# Minibinder mutations against (R)-mandelonitrile lyase

The target was (R)-mandelonitrile lyase from Streptomyces lydicus.

Target sequence: MELLPKTPTTRGPAGLFTGDVWFDQVYAVQGPSRARLNVVRCSPCARTAWHTHTVGQTLHVTEGIGLVQSRGGELIVMRPGDTVHTPPGEWRWHGAAPDHFMTHLALWEGSAPDRGPETQWGEHVTDGEYRAHLPAHGYNLSGCTTPADLGQGLPLGQEIADGDVDLRVAGISCQPRWSAAAARCRVEAWAPSCSLLVYGSPGDRAVRCW

Starting binder: MSENKKFSQDFEIPEERVDLLLEAARLFFEEKPEAMKTNPVGSVALLVEHIEESDESDPEKVAKEFLKNYDKLMNAV

Computed backbone of the complex, before any changes:
Amino acid sequence: MELLPKTPTTRGPAGLFTGDVWFDQVYAVQGPSRARLNVVRCSPCARTAWHTHTVGQTLHVTEGIGLVQSRGGELIVMRPGDTVHTPPGEWRWHGAAPDHFMTHLALWEGSAPDRGPETQWGEHVTDGEYRAHLPAHGYNLSGCTTPADLGQGLPLGQEIADGDVDLRVAGISCQPRWSAAAARCRVEAWAPSCSLLVYGSPGDRAVRCW
Amino acid sequence: MSENKKFSQDFEIPEERVDLLLEAARLFFEEKPEAMKTNPVGSVALLVEHIEESDESDPEKVAKEFLKNYDKLMNAV
């Protein structure tokens, strides 16, 4: 028996989340157990991108008011003490209500090192998608409005559709900008084939297909 | 045969950090090839964010630190 050390709380990356999300990895896979347990805290309107867990996942709300929705399904409002189980392969998002913080436990299983991914991430949940079902639950749509879209992050990637075999990063290319101290870069990937990226501009850099 | 799917993302990075990104990405995908198969574009987006939050300039150290955090970030929820 051991008291596990606390690790610093992690800020959820903008690539996976909209708005302010923080999480603690409470228990990570330690063989022979494959259990994972996280504590996830969302500010009002903050949420995950669309995602799925290979072995499914269970959410348990401890504070505030949460929202969860499967692709093509109804919005579920979660309150402290509520438990929501999502079956393997089901795509969904979850986050905080417009007017409350939300804290939940996330319980699922990790993959063995030689298995595929435990989690696949899709596109961000747009403000339109987030708001679409809120009036049916009595929410005022003005609660998450800003002069710009609230918490729009960069897309993490695309859902891997049935029939896809393998993706390859074809390359990363960067072009200097004469009017700024930043380079404009692009990452590209194709399936089932890979090709060398060729750039014609002076100063361009590229990495060949891996 | 199906049409090839193409995935791409544009981003900006300080010009002096471009070589760091390219070499760190190469080292990361060599060590974690399954990331190439399942989420190559997203993995690069996370690496870019990692680089933006760090002042480290050694590609090997950047890739190693990102590898430590990759599974945690991908399994945040």

All structures and binding effects here were predicted from computer models, not measured.

## Helix 1 and helix 3

Step 1 made E15D/D19E. Binder E15 had rested on target P176 and shared a backbone hydrogen bond with A181, while binder D19 had a salt bridge to target R205. By prediction, the pair probably made no difference to binding, and the starting design stayed the baseline. D15 reached target A182 and A183, perhaps offsetting the lost bridge.

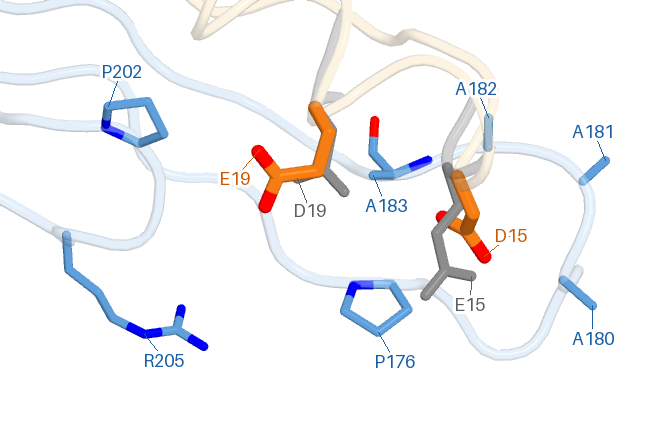
E15D/D19E near target P176, A181, A183 and R205, with old side chains gray, new ones orange and target residues blue. In every panel, a dashed line is a polar contact in that particular model; the discussion ignores those that don't recur across predictions.

Step 2, D19Y/V44A, changed the same salt-bridging residue and a valine lying against target I172 and V187. It had essentially no predicted effect and was set aside. The pose shifted and Y19 found no stable partner, but A44 kept both neighbours, suggesting that a smaller nonpolar group could serve.

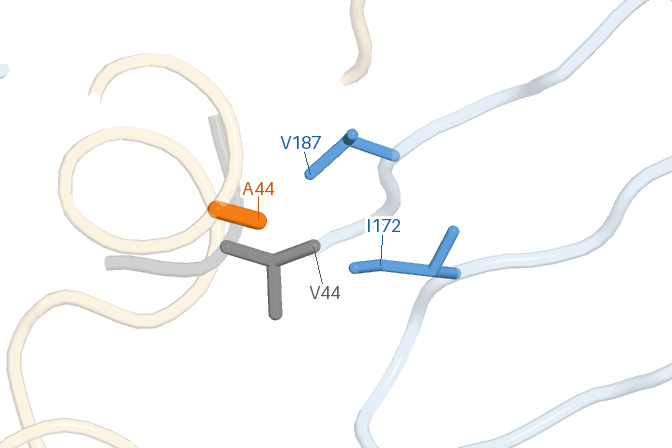
V44A beside target I172 and V187.

## The N-terminal loop and helix 3

Step 3 made F7R/G42K. Binder F7 had touched target Q158 and L167, and binder G42 had grazed target L156. The prediction was better, and this became the baseline. In a shifted pose, R7 kept only its backbone bond to target A189. K42 lay against target L16 and hydrogen-bonded to the G15 and G122 backbones. Lysine's amine suits carbonyl oxygens, a plausible source of the gain, though neither mutation was tested alone.

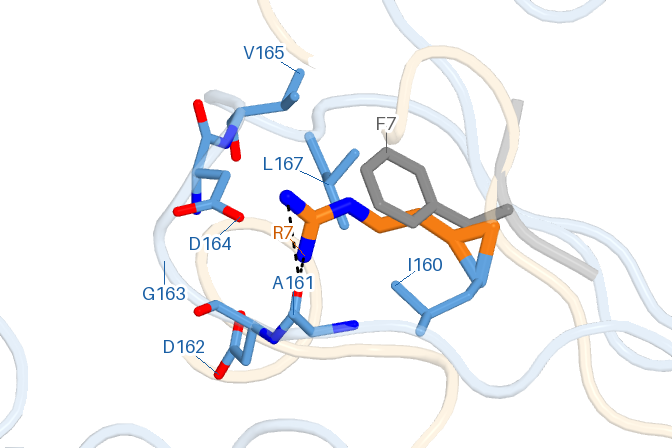
F7R near target I160 to V165 and L167.

Step 4, R7F/T38I, replaced the arginine bonded to target A189 and a threonine touching target P117. The models indicated that binding was probably unchanged, so the baseline stood. Both contacts survived, and F7 added target E159, I160 and L167. Arginine thus seemed dispensable, hinting that K42 had mattered more in step 3.

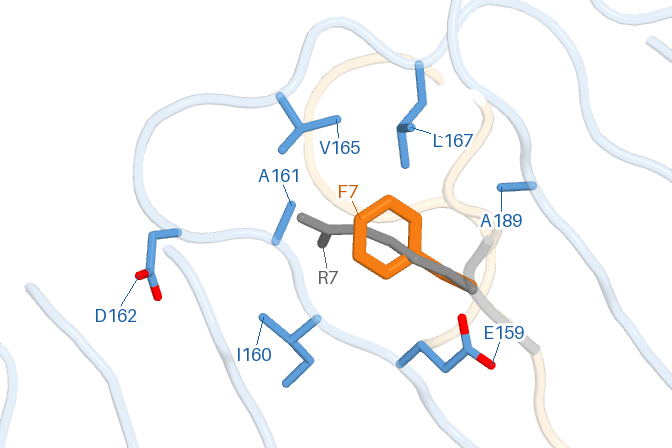
R7F near target E159, I160, L167 and A189.

Step 5, K6A, removed a lysine that formed a salt bridge with target E188 but sat near the positive R186. It improved predicted binding and was carried forward. A6 nestled against target G122 and made a backbone hydrogen bond with W121, while the backbone of binder R7 bonded to target E123. Shedding bulk and charge repulsion may have let the loop settle there.

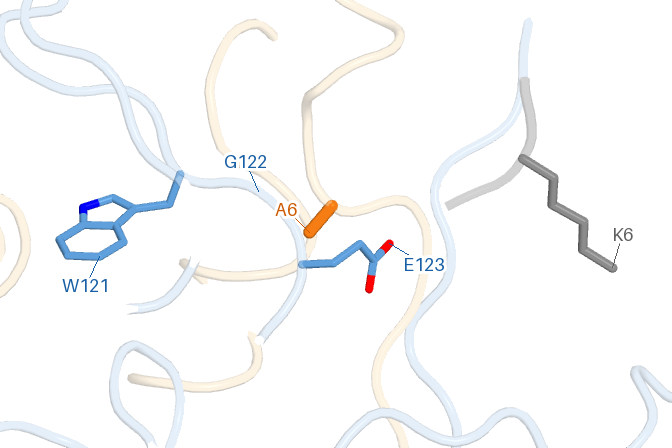
K6A by target W121, G122 and E123, with the old binder laid onto the new pose.

Step 6 made S8I/E49M. Binder S8 had touched target R186 and E188; binder E49 had sat on target P13 and A14, hydrogen-bonding to the A14 and G15 backbones. Against the baseline, the prediction was far worse. Both new residues packed in the same places, but methionine could not replace the carboxylate's bonds, a possible cause. The pose shifted, breaking the N-terminal contacts: binder N4 with target R71 and W91, and binder A6 with target W121.

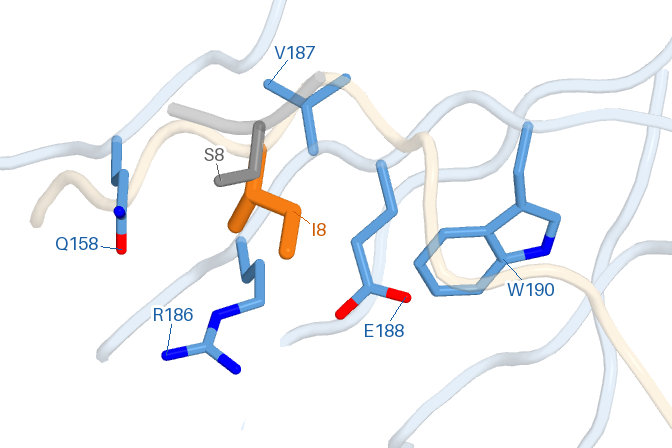
S8I near target R186, V187 and E188.

Step 7, K5E, reversed the charge of a loop residue that only brushed target W91 and Q120 to E123. It probably left binding unchanged, according to the models, and was not kept. E5 leaned on target W91 without forming a salt bridge, so charge seemed unimportant here.

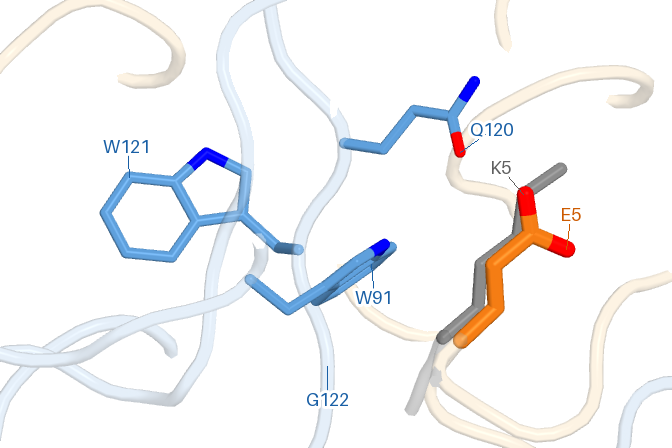
K5E beside target W91 and Q120 to G122.

Step 8, L46K, replaced a helix 3 leucine seated on target P13 and L16. It greatly weakened predicted binding. K46 held no lasting contact, the binder shifted and the N-terminal contacts broke. This nonpolar patch likely had no way to accommodate a charge.

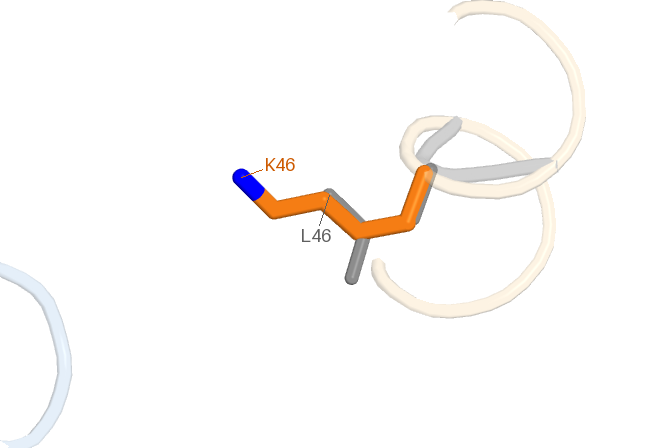
L46K, with the old binder laid onto the new pose and no target residue near enough to draw.

## The helical faces and the strand

Step 9 made M1H/E16L. Binder M1 had no stable partner, and E16 in helix 1 had only skimmed target A181. The prediction fell below the baseline. Neither new residue engaged the target, yet the pose moved and the N-terminal contacts were lost. The local contacts did not explain why.

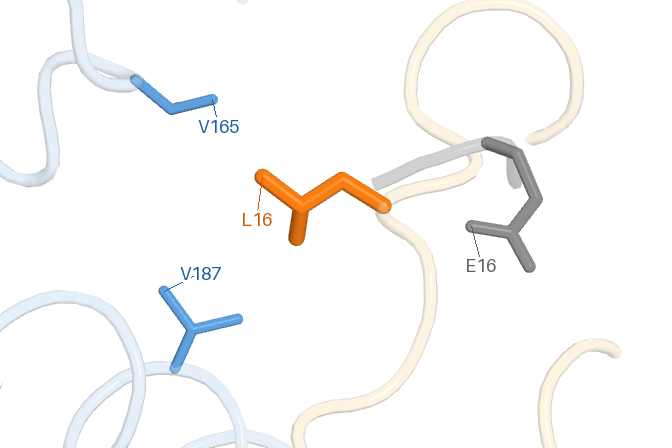
E16L with target V165 and V187, the old binder laid onto the new pose.

Step 10 made E15D/K72G. Binder E15 had touched target A181 and A183, and K72 in helix 4 had lain across target F23 and Q25. As modelled, the pair probably impaired binding. D15 stayed engaged, whereas G72 scarcely reached target F23. Since E15D had been tolerated in step 1, lost lysine packing or a helix loosened by glycine seemed likelier causes, though unproven.

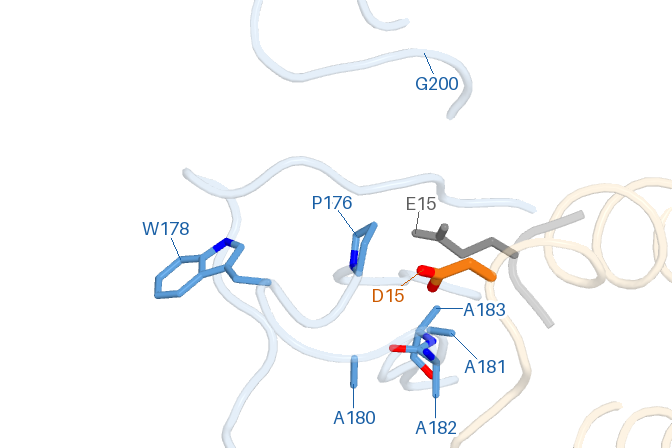
E15D near target P176 and A180 to A183.

Step 11 made L22M/E49T. Binder L22 had touched target L196, R208 and W210, while binder E49 had held the target's A14 and G15 backbones. The pair sharply weakened computed binding. M22 moved to target V169 and I172, and T49 hardly reached the target. Threonine was probably too short, although M22 may have contributed.

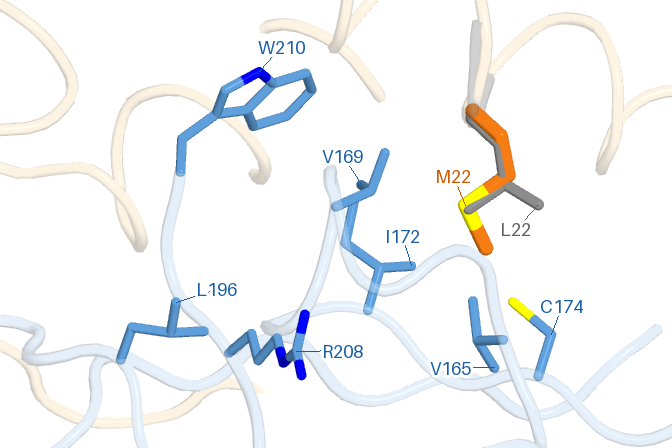
L22M among target V169, I172, L196, R208 and W210.

Step 12, Q9H/E49L, altered that same glutamate and a strand residue paired with the backbone of target V187. The prediction was far below the baseline. H9 kept the pairing, but L49 merely touched target A14, and the pose shifted, losing the N-terminal contacts. E49 was never mutated alone, but its missing hydrogen bonds offered a shared explanation for steps 6, 11 and 12.

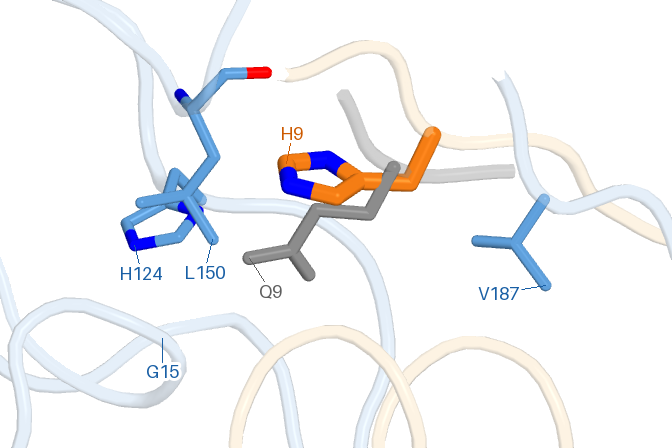
Q9H with target G15, H124, L150 and V187.

## The strand and its preceding loop

Step 13 made R7Y/S8K. The backbone of binder R7 had bonded to target E123 and A189, and binder S8 had rested on target R186 and E188. The models suggested that the pair probably impaired binding. The pose shifted, and the E123 bond and N-terminal contacts disappeared. K8 sat near target R186, where repulsion may have added a cost.

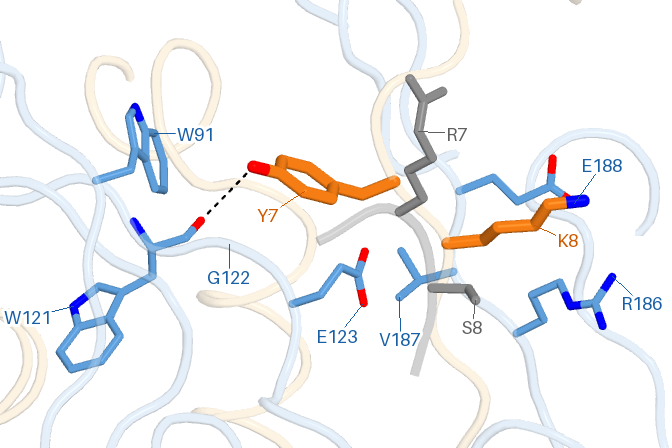
R7Y/S8K near target E123, R186 and E188.

Step 14 made R7Y alone, at the position bonded to target E123 and A189. It weakened predicted binding even without S8K. Y7 retained only the A189 bond, and the N-terminal contacts broke again. Phenylalanine had been tolerated in step 4, and the contacts did not reveal why tyrosine differed.

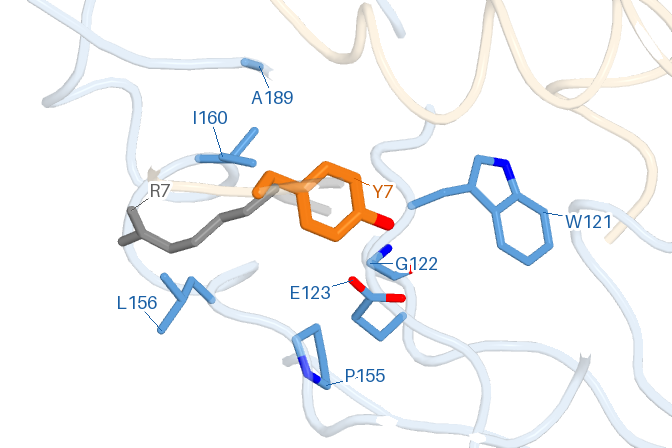
R7Y near target W121 to E123, I160 and A189.

Step 15, F11H, replaced a strand residue that lay against target C185 and V187 and paired with the C185 backbone. Its prediction was worse than the baseline's. H11 made no persistent contact, and the shifted binder lost its N-terminal contacts. The more polar ring probably anchored the strand poorly on this hydrophobic surface.

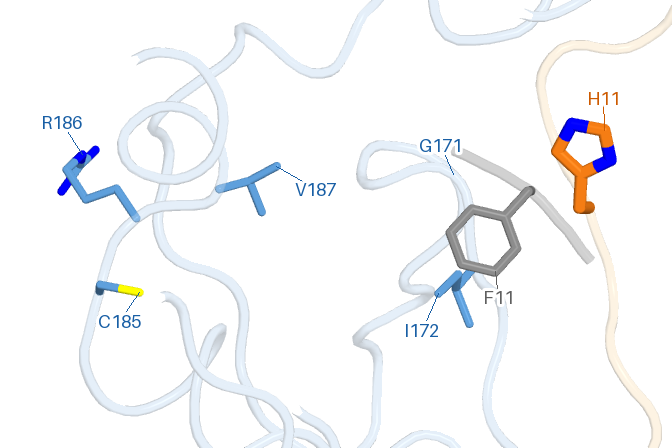
F11H near target I172 and C185 to V187.

## The helices near target W121 and W210

Step 16, M74I, changed a helix 4 residue that touched target W121 and hydrogen-bonded to it through its own backbone. By prediction it probably improved binding, and it joined the baseline. I74 kept both interactions. Binder D71 gained a salt bridge to target R36, albeit near the negative E118, and binder K42 lost its bond to target G122. The less flexible isoleucine may have seated the helix better.

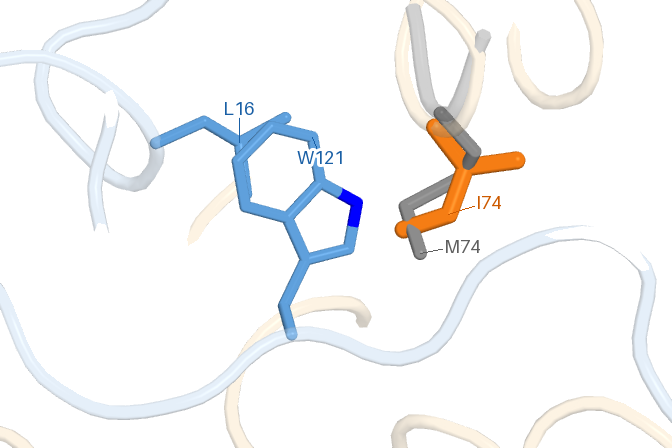
M74I beside target L16 and W121.

Step 17 made F29Y/K42R. Binder F29 had rested on target W210, and binder K42 had bonded to target G15 while touching L16 and W121. The pair weakened modelled binding. Y29 lost its contact, while R42 traded target G15 for a G122 hydrogen bond and an E123 salt bridge. These apparently failed to repay the losses, and either mutation could have been responsible.

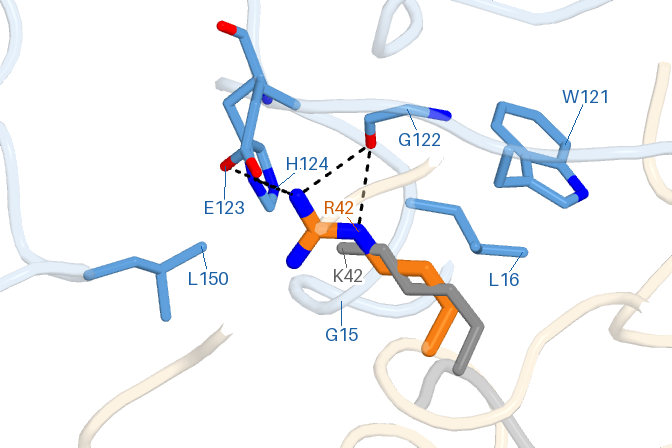
K42R among target G15, L16 and W121 to E123.

Step 18, L21K, changed a helix 1 leucine in glancing contact with target L196. Relative to the baseline, the prediction was worse. K21 found no partner, the pose moved, and binder N4 and K5 left target W91. The leucine may have supported the binder's own fold, which the interface contacts could not confirm.

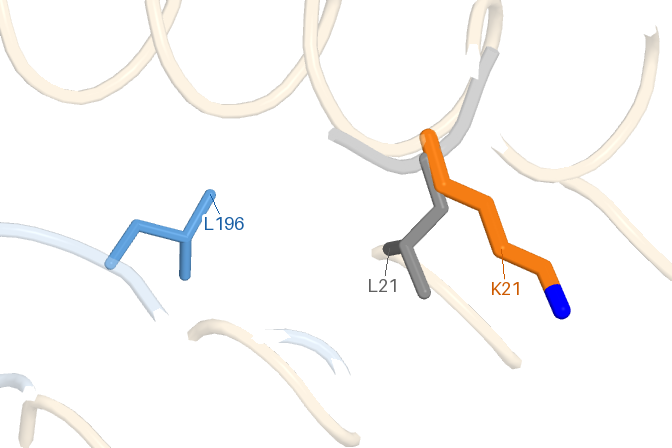
L21K beside target L196.

## The whole interface

The best design carried K6A/F7R/G42K/M74I. It was predicted to bind far better than the start, with a confidently modelled interface.

Final binder: MSENKARSQDFEIPEERVDLLLEAARLFFEEKPEAMKTNPVKSVALLVEHIEESDESDPEKVAKEFLKNYDKLINAV

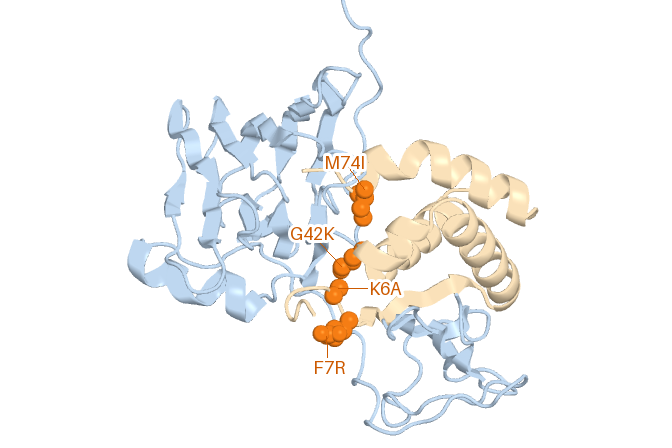
The final complex, with the target pale blue, the binder pale orange and side chains differing from the start as orange spheres.

The predictions favored a binder whose residues 7 to 15 ran along target A181 to A189, held by backbone hydrogen bonds, hydrophobic F11 and a salt bridge from binder D10 to target R186. Small A6 suited the loop beside target W121. On helix 3, they favored lysine at 42 and glutamate at 49 for bonding to the target backbone around G15, with leucine at 46 covering target P13 and L16. Binder L22 and F29 supplied nonpolar contacts to target L196 and W210. Near the C-terminus, long K72 covered target F23, and isoleucine at 74 was preferred to methionine against target W121.

The models disfavored lysine at binder positions 21 and 46, histidine at 11 and tyrosine at 7. Paired mutations also argued against replacing E49 and, more tentatively, against glycine at 72 or a positive charge beside target R186.